Biochemist: The target is an NYN domain-containing protein from Bacillota, possibly just one domain of it, and the binder is a nanobody.

Target: MNKPKMIVLADIAALKVSCVGFQQIIKNLETKFDVVSCKFYGYVAKRNRDYNEYIAANGFETSLPSASRRRNKLDSRQVIDSADVAAVGKIDAVGLIVGEGDILPVVNMFSSKGIDTYDININEGKYTYAYTGFIAVPISALREGYAAPPTRKSQTSVAPKKAPKPVVQPVKKPENPYVAEAKKILDASDLMNKYRR

Starting nanobody: EVQLVESGGGLVQPGGSLRLSCVGSGRTLSKYAIGWYRQAPGQEPEFLARIPLKDYTNYADSVKGRFTISRDLAKSTVYLQMDYLKPEDTAVYYCNAKPYYDVDSAWGQGTQVTVSS

The predicted pose of the binder on its target:
């Protein structure tokens, strides 16, 4: 029986998660999902050096940050890419790490196609109620030396139970997520294969 | 652990209506996103509707305007009202509960809906 397929769209400028921390998030997701691809927004190679080898080894796509590096607002490229992912329709779930802004149209779009949505963050946000679920990111997953500002709420809805030790774990290399997903349709005689593209 | 039991299926004529019920036990449904799916023989499962937290609802395009999801938390029940039924709506209908703070899910056993004259 196949795990549900998930794509992760992650704005690492909005949530300053270290590469080791991100890999732990993926490892935890892989207990329940087949994470077939990741794409990173707000990635700058000189600023996110801990990601460089991980991205290269796995062939993950990236997107430069918006014109303002100090903003943690919802990335318009991520919104556009979400529409493309939904249109291909080859996945069961999407994990979203997003900046501040009205994500509700994106969540609604995925939901109308039966694609589960997971809000991945330190804290629940204004729109978390509309997602299928919330995946808490522990403080230990944030970049070393980054002092996350105290949230206006001093706690997450799910506090980290343990600080995991750094775990370096290769993720399978995907092709372009949309091309790789389309090629997997030939293998997708599996049960729970809801996408038609 | 939540357990789900569907009911309300049956035989109905085209153009008719049915209301399916999904009763939860073991846990309150307030912390679950509840969805309805269907599967006809030889077909892939099809998402129909979901009600996550608060009465925020989502529908598949194929059933918008004909199906309505709702819930009654006091009765631990989620409903699927199906109107203007067509022969292509014939399937086994399942409810699914996904806990909001976990990624496991629970499924009911299903209830048969048959639309024929």

Where does the nanobody sit?

Structural biologist: It is modelled across a patch of helices and strands, including target K32, S111, D116 and F134. Structures and outcomes alike are computed, not measured, with each mutation's effect inferred from how a structure prediction rates the interface. Numbering runs sequentially along each chain, without an antibody scheme.

Biochemist: What does the nanobody mutation I34V do?

Structural biologist: I34, in CDR1, has no lasting contact with the target. The mutant ranks about the same, so isoleucine stays. The pose shifts, but valine makes no steady contact either.

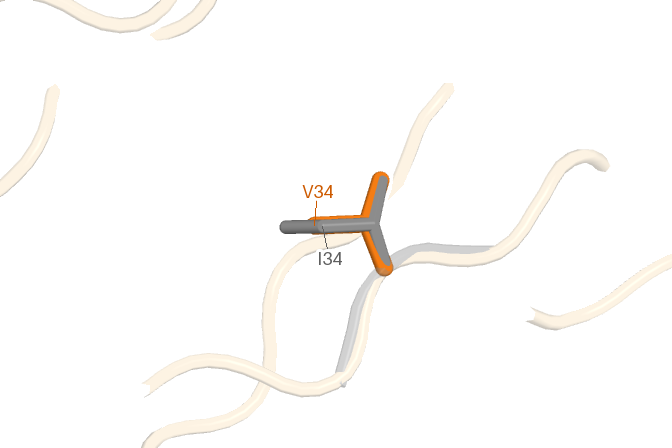
I34V, with no target residue near enough to draw; close-ups show old side chains in gray, new ones in orange and target residues in blue. The close-ups each come from a single predicted structure, whose polar contacts are dashed; some don't hold up in repeat predictions, and the text doesn't count them.

Biochemist: And N58D, in CDR2?

Structural biologist: N58 lies against target S111 and hydrogen-bonds to it. The calculation strongly disfavors the mutant. No reliable pose emerges, perhaps because aspartate adds a charge and lacks the amide's hydrogen-bond donor.

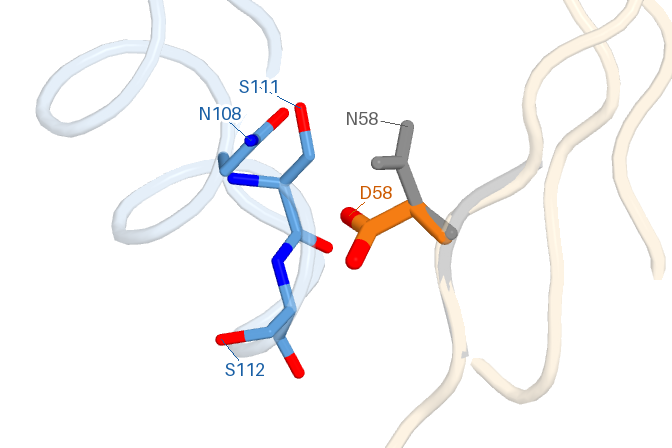
N58D overlaid on the earlier pose, beside target N108, S111 and S112.

Biochemist: What about Y56L together with V103W?

Structural biologist: Y56, in CDR2, touches target L104, N108, Y129 and A130, hydrogen-bonding to N108. V103, in CDR3, rests on target K32 and F33. The pair ranks lower. In a shifted pose, tryptophan adds target N28, L29 and I135, while leucine keeps only Y129. The losses at 56 may outweigh the gains, though the effects cannot be separated.

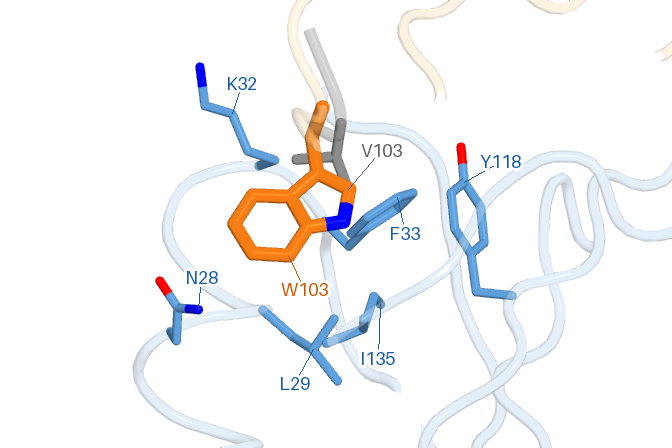
V103W among target N28, L29, K32, F33 and I135.

Biochemist: How does K98R fare?

Structural biologist: K98, in CDR3, forms a salt bridge with target D116 and touches T132. The modelled interaction gets much weaker, and the nanobody cannot be placed with confidence. Arginine keeps the charge, so its bulkier tip may be what fits poorly.

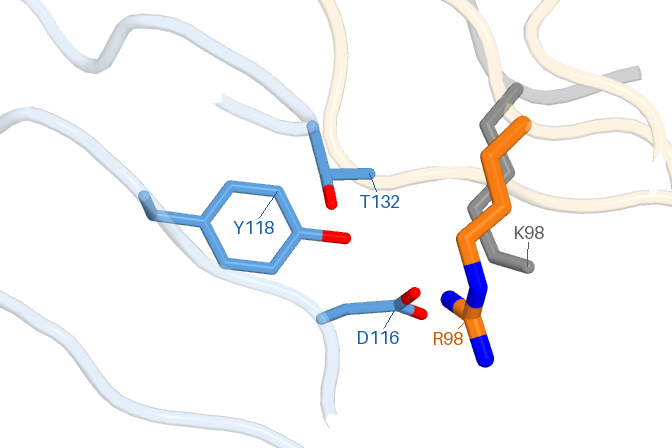
K98R near target D116, Y118 and T132.

Biochemist: And D104R, further along CDR3?

Structural biologist: D104 makes a salt bridge with target K32. This mutant ranks far lower. It has no dependable pose, plausibly because an attractive pair becomes two positive charges.

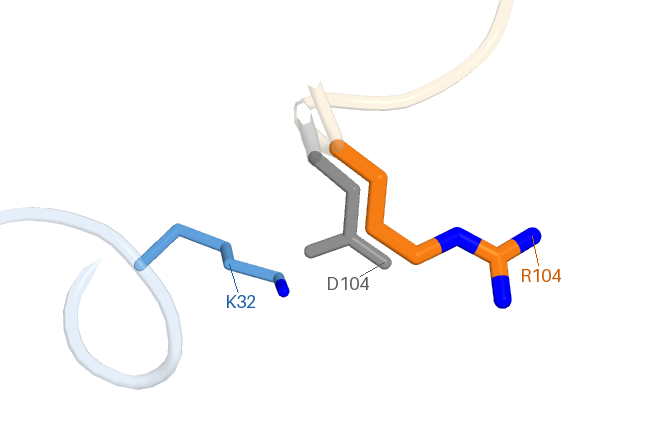
D104R beside target K32.

Biochemist: What happens with Y100P?

Structural biologist: Y100, in CDR3, lies along target T128, T132, G133 and F134. Its side chain hydrogen-bonds to the backbone of T128 and Y129, and its own backbone pairs with that of F134. Proline is heavily disfavored, leaving the placement uncertain. It lacks both the aromatic ring and a backbone NH, and either could matter.

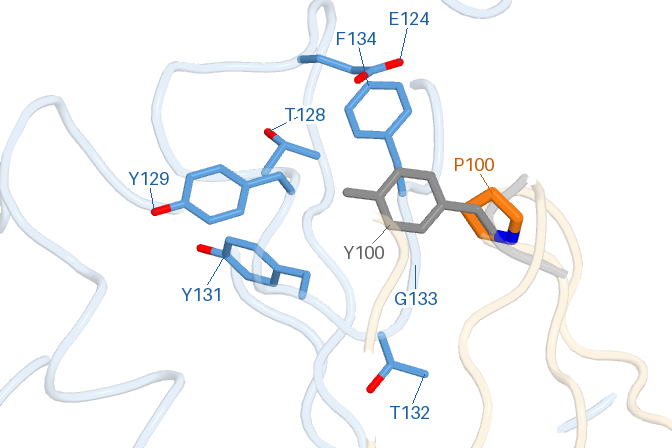
Y100P overlaid on the earlier pose, near target T128, Y129 and F134.

Biochemist: What about Y59F?

Structural biologist: Y59, in CDR2, only grazes target S112. The ranking is essentially unchanged, and the starting nanobody remains the best design so far. Phenylalanine grazes the same serine, suggesting the hydroxyl contributes little.

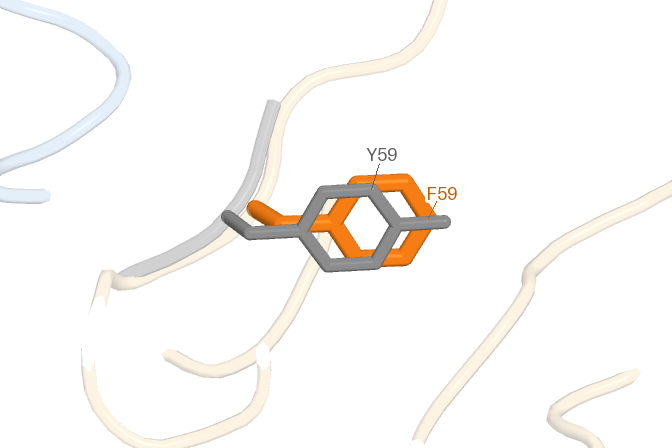
Y59F, with no target residue close enough to show.

Biochemist: And A33N combined with V103I?

Structural biologist: A33, in CDR1, just brushes target T132, while V103 touches target K32 and F33. The mutant ranks higher, and both mutations carry forward. Asparagine settles against T132 and hydrogen-bonds to its backbone; isoleucine additionally reaches target L29, Y118 and I135. The new bond, fuller hydrophobic packing or both could be responsible.

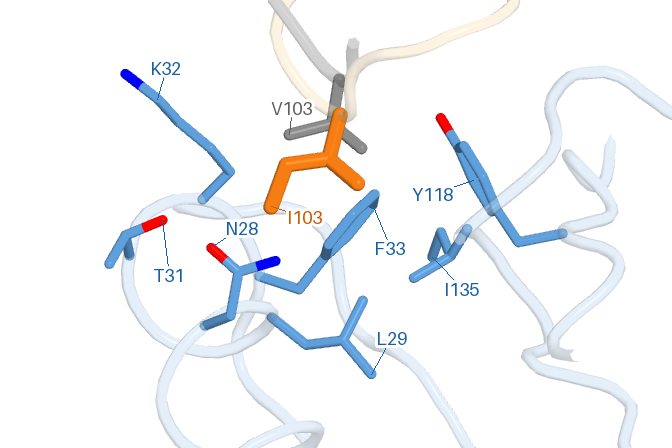
V103I among target L29, K32, F33, Y118 and I135.

Biochemist: On that background, what does Y100F do?

Structural biologist: Here Y100 hydrogen-bonds to target E124 and the T128 backbone, and contacts T128, Y129, G133 and F134. The modelled interaction gets stronger, making this the best design so far. Phenylalanine keeps that packing and the backbone bond to F134 and adds target T132, while nanobody Y101 reaches target K161. The ring seems to matter more than the hydroxyl, whose bonds may not repay the cost of shedding water.

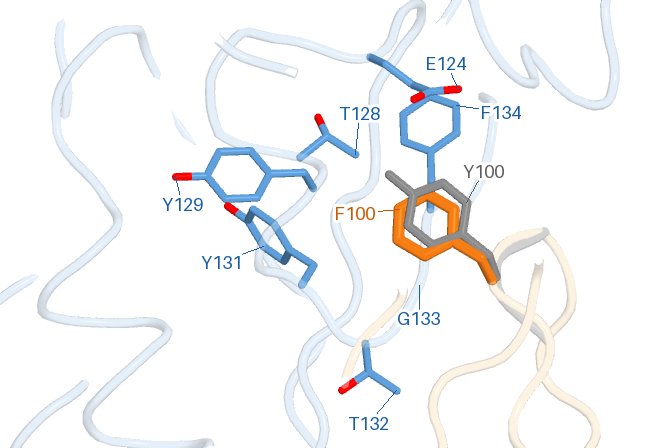
Y100F beside target E124, T128, Y129, T132 and F134.

Biochemist: How about K54R, Y101F and I103R together?

Structural biologist: K54, in CDR2, leans on target Y129. Y101 hydrogen-bonds to target E124 and touches F134 and K161, and I103 occupies the patch around target F33. The combination ranks far lower. The nanobody adopts a different pose, with R54 near the like-charged target K39, F101 against target I7 and V85, and R103 salt-bridged to target D34. A charge at 103 may be incompatible with the original hydrophobic patch, but no mutation is isolated.

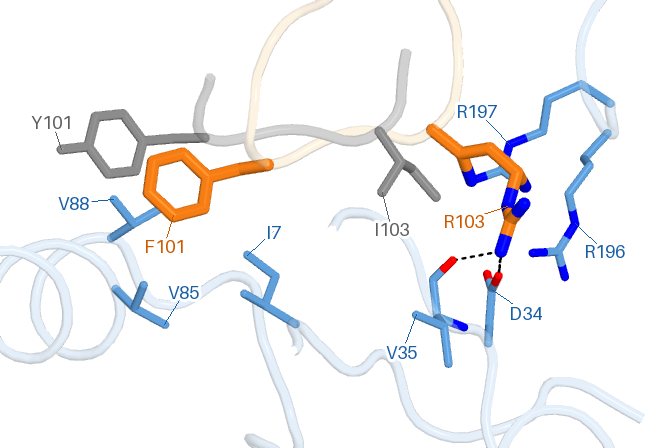
I103R and Y101F with target I7, D34, V35, V85 and V88.

Biochemist: What does F100V do?

Structural biologist: F100 spans target T128, Y129 and T132 through F134. Valine is strongly disfavored by the calculation. The pose shifts, and this residue retains only its backbone bond to F134, probably because valine is too short to cover the surface.

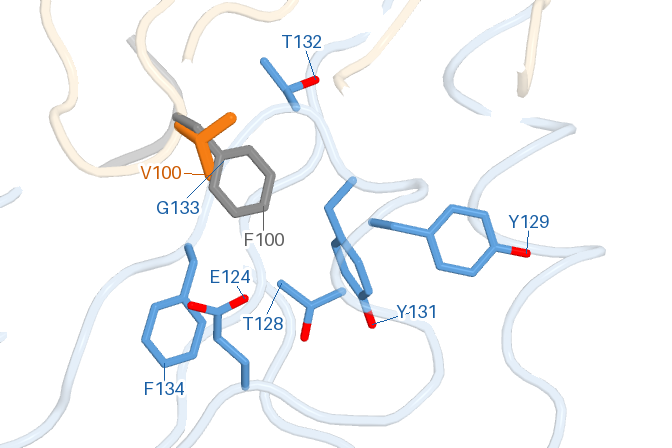
F100V near target T128, Y129, T132, G133 and F134.

Biochemist: And Y56H with Y101G and I103F?

Structural biologist: At this stage Y56 touches and hydrogen-bonds to target Y129, Y101 engages target E124, F134 and K161, and I103 sits among target L29, F33 and their neighbors. The modelled interaction becomes far weaker. With no trustworthy pose, contacts cannot show why, though losing both tyrosines while enlarging 103 could disrupt the fit.

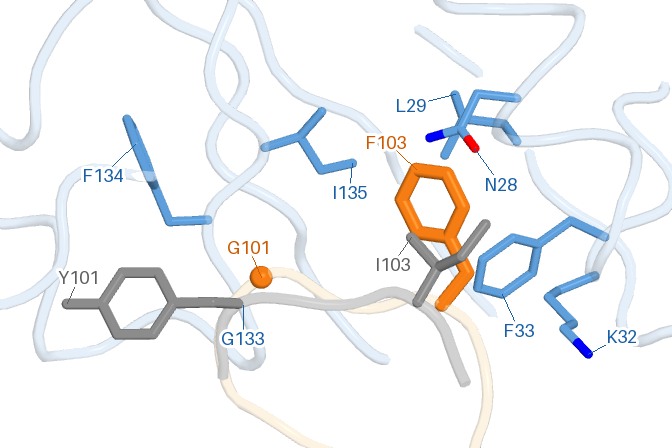
I103F and Y101G overlaid on the earlier pose, near target L29, F33, F134 and I135.

Biochemist: What about F100L?

Structural biologist: F100 again starts out covering target T128, Y129 and T132 through F134. The mutant ranks much lower. In a shifted pose, leucine keeps the backbone bond but packs against only G133 and F134. Hydrophobicity alone appears insufficient; a broad, flat ring seems to suit this surface.

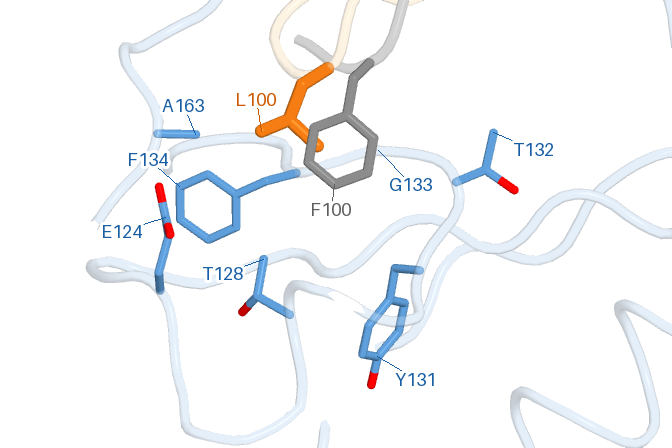
F100L beside target T128, T132, G133 and F134.

Biochemist: How does P52L fare, in CDR2?

Structural biologist: P52 makes no consistent contact with the target. The calculation favors leucine, which carries forward. It reaches target A130 as the pose shifts, and nanobody Y56 also touches A130 and switches its hydrogen bond from target Y129 to N108. Added nonpolar contact may help, as may freeing the loop from proline's constraint.

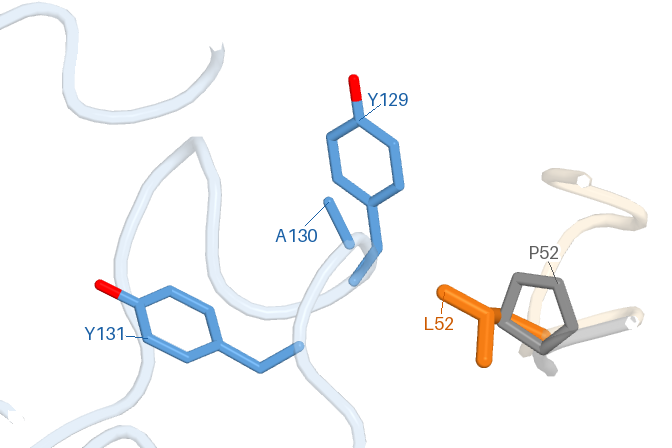
P52L near target Y129, A130 and Y131.

Biochemist: And N33M?

Structural biologist: N33 rests on target T132 and hydrogen-bonds to its backbone. The modelled interaction gets weaker, so asparagine stays. Methionine still touches T132 in a shifted pose, without the bond. That loss, or the longer side chain, could account for the drop.

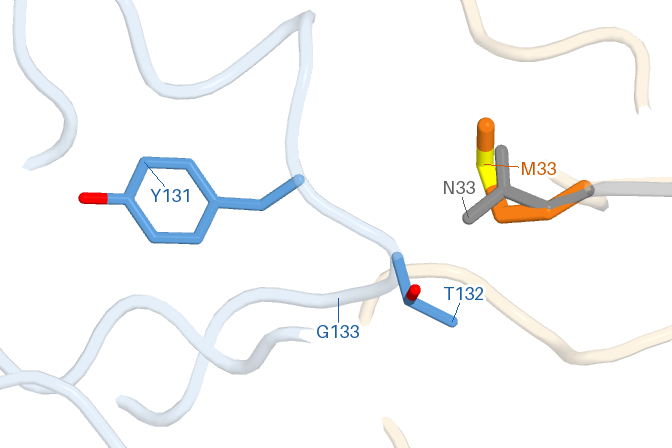
N33M beside target Y131, T132 and G133.

Biochemist: What happens with K54Q plus D102G?

Structural biologist: K54 now only skims target Y129, and D102, in CDR3, skims target Y118. This mutant ranks higher and becomes the best design so far. The pose shifts, and glutamine meets a target loop, hydrogen-bonding to the backbone of S157 and A159 and touching V158 and A159. Glycine makes little contact, while nanobody R50 gains a bond to the target S111 backbone. The new bonds may explain the gain, but so might a more flexible, less acidic CDR3.

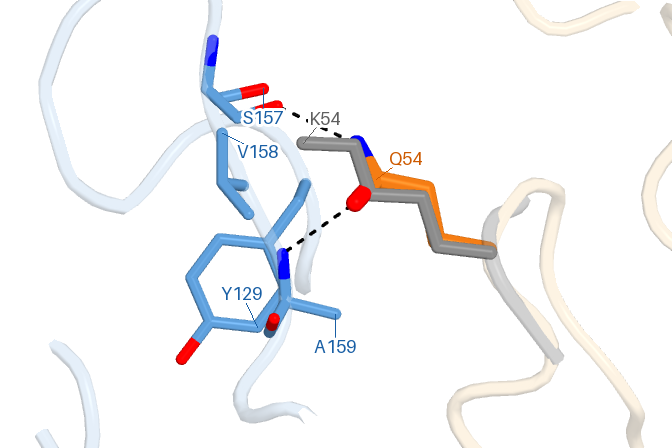
K54Q with target Y129, S157, V158 and A159.

Biochemist: What about T28S, N33A and L53I together?

Structural biologist: Nanobody T28, in CDR1, and L53, in CDR2, have no persistent target contact here; N33 bonds to the target T132 backbone. The combination is favored, and all three are kept. The pose shifts, S28 and I53 make no steady contact, and alanine merely brushes T132. The contacts do not explain the gain, though the asparagine's bond appears dispensable here.

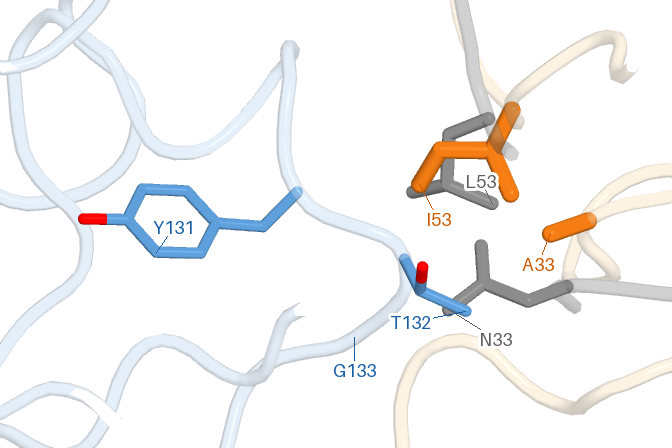
N33A and L53I with target Y131, T132 and G133.

Biochemist: And P99I, in CDR3?

Structural biologist: P99 lightly touches target T132. The ranking hardly moves, so proline stays. Isoleucine is equally peripheral, which may be why, although the shifted pose brings nanobody F100 against T132.

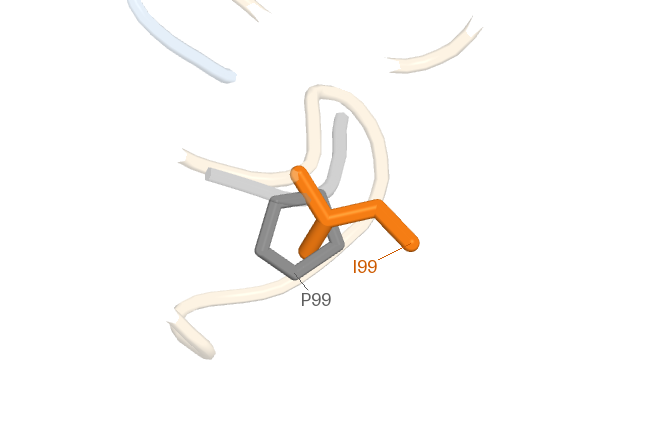
P99I, with no target residue near enough to draw.

Biochemist: Which design is best overall?

Structural biologist: The one carrying T28S, P52L, L53I, K54Q, Y100F, D102G and V103I, with position 33 back at alanine. It ranks far higher than the start, and its interface is confidently predicted.

Final nanobody: EVQLVESGGGLVQPGGSLRLSCVGSGRSLSKYAIGWYRQAPGQEPEFLARILIQDYTNYADSVKGRFTISRDLAKSTVYLQMDYLKPEDTAVYYCNAKPFYGIDSAWGQGTQVTVSS

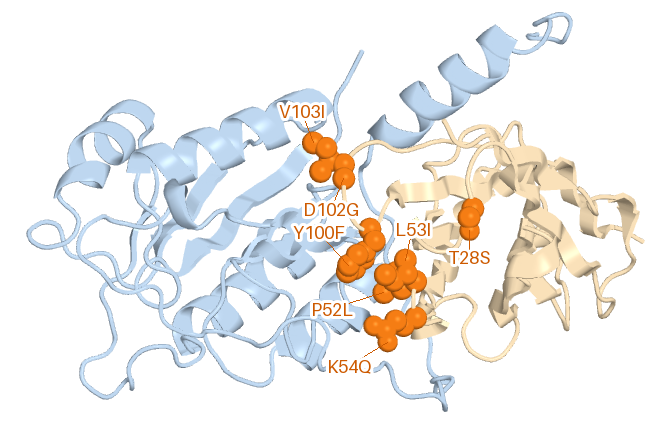
The final complex, with the target pale blue, the nanobody pale orange and side chains that differ from the start as orange spheres.

Biochemist: So what does this target want from a binder?

Structural biologist: The predictions favor an aromatic ring at nanobody position 100, preferably phenylalanine, with its backbone paired to target F134. They also favor lysine at 98 facing target D116, which nanobody R50 salt-bridges too, aspartate at 104 facing target K32, neutral asparagine at 58 beside target S111, and leucine at 52 against target A130.

Other preferences are less certain because they come from combined mutations: isoleucine at 103 on the hydrophobic patch around target L29 and F33, tyrosines at 56 and 101 bonding to target N108 and E124 respectively, and glutamine at 54 reaching the target A159 backbone.

The calculation argues against proline, valine or leucine at 100, arginine at 98 or 104, aspartate at 58 and methionine at 33.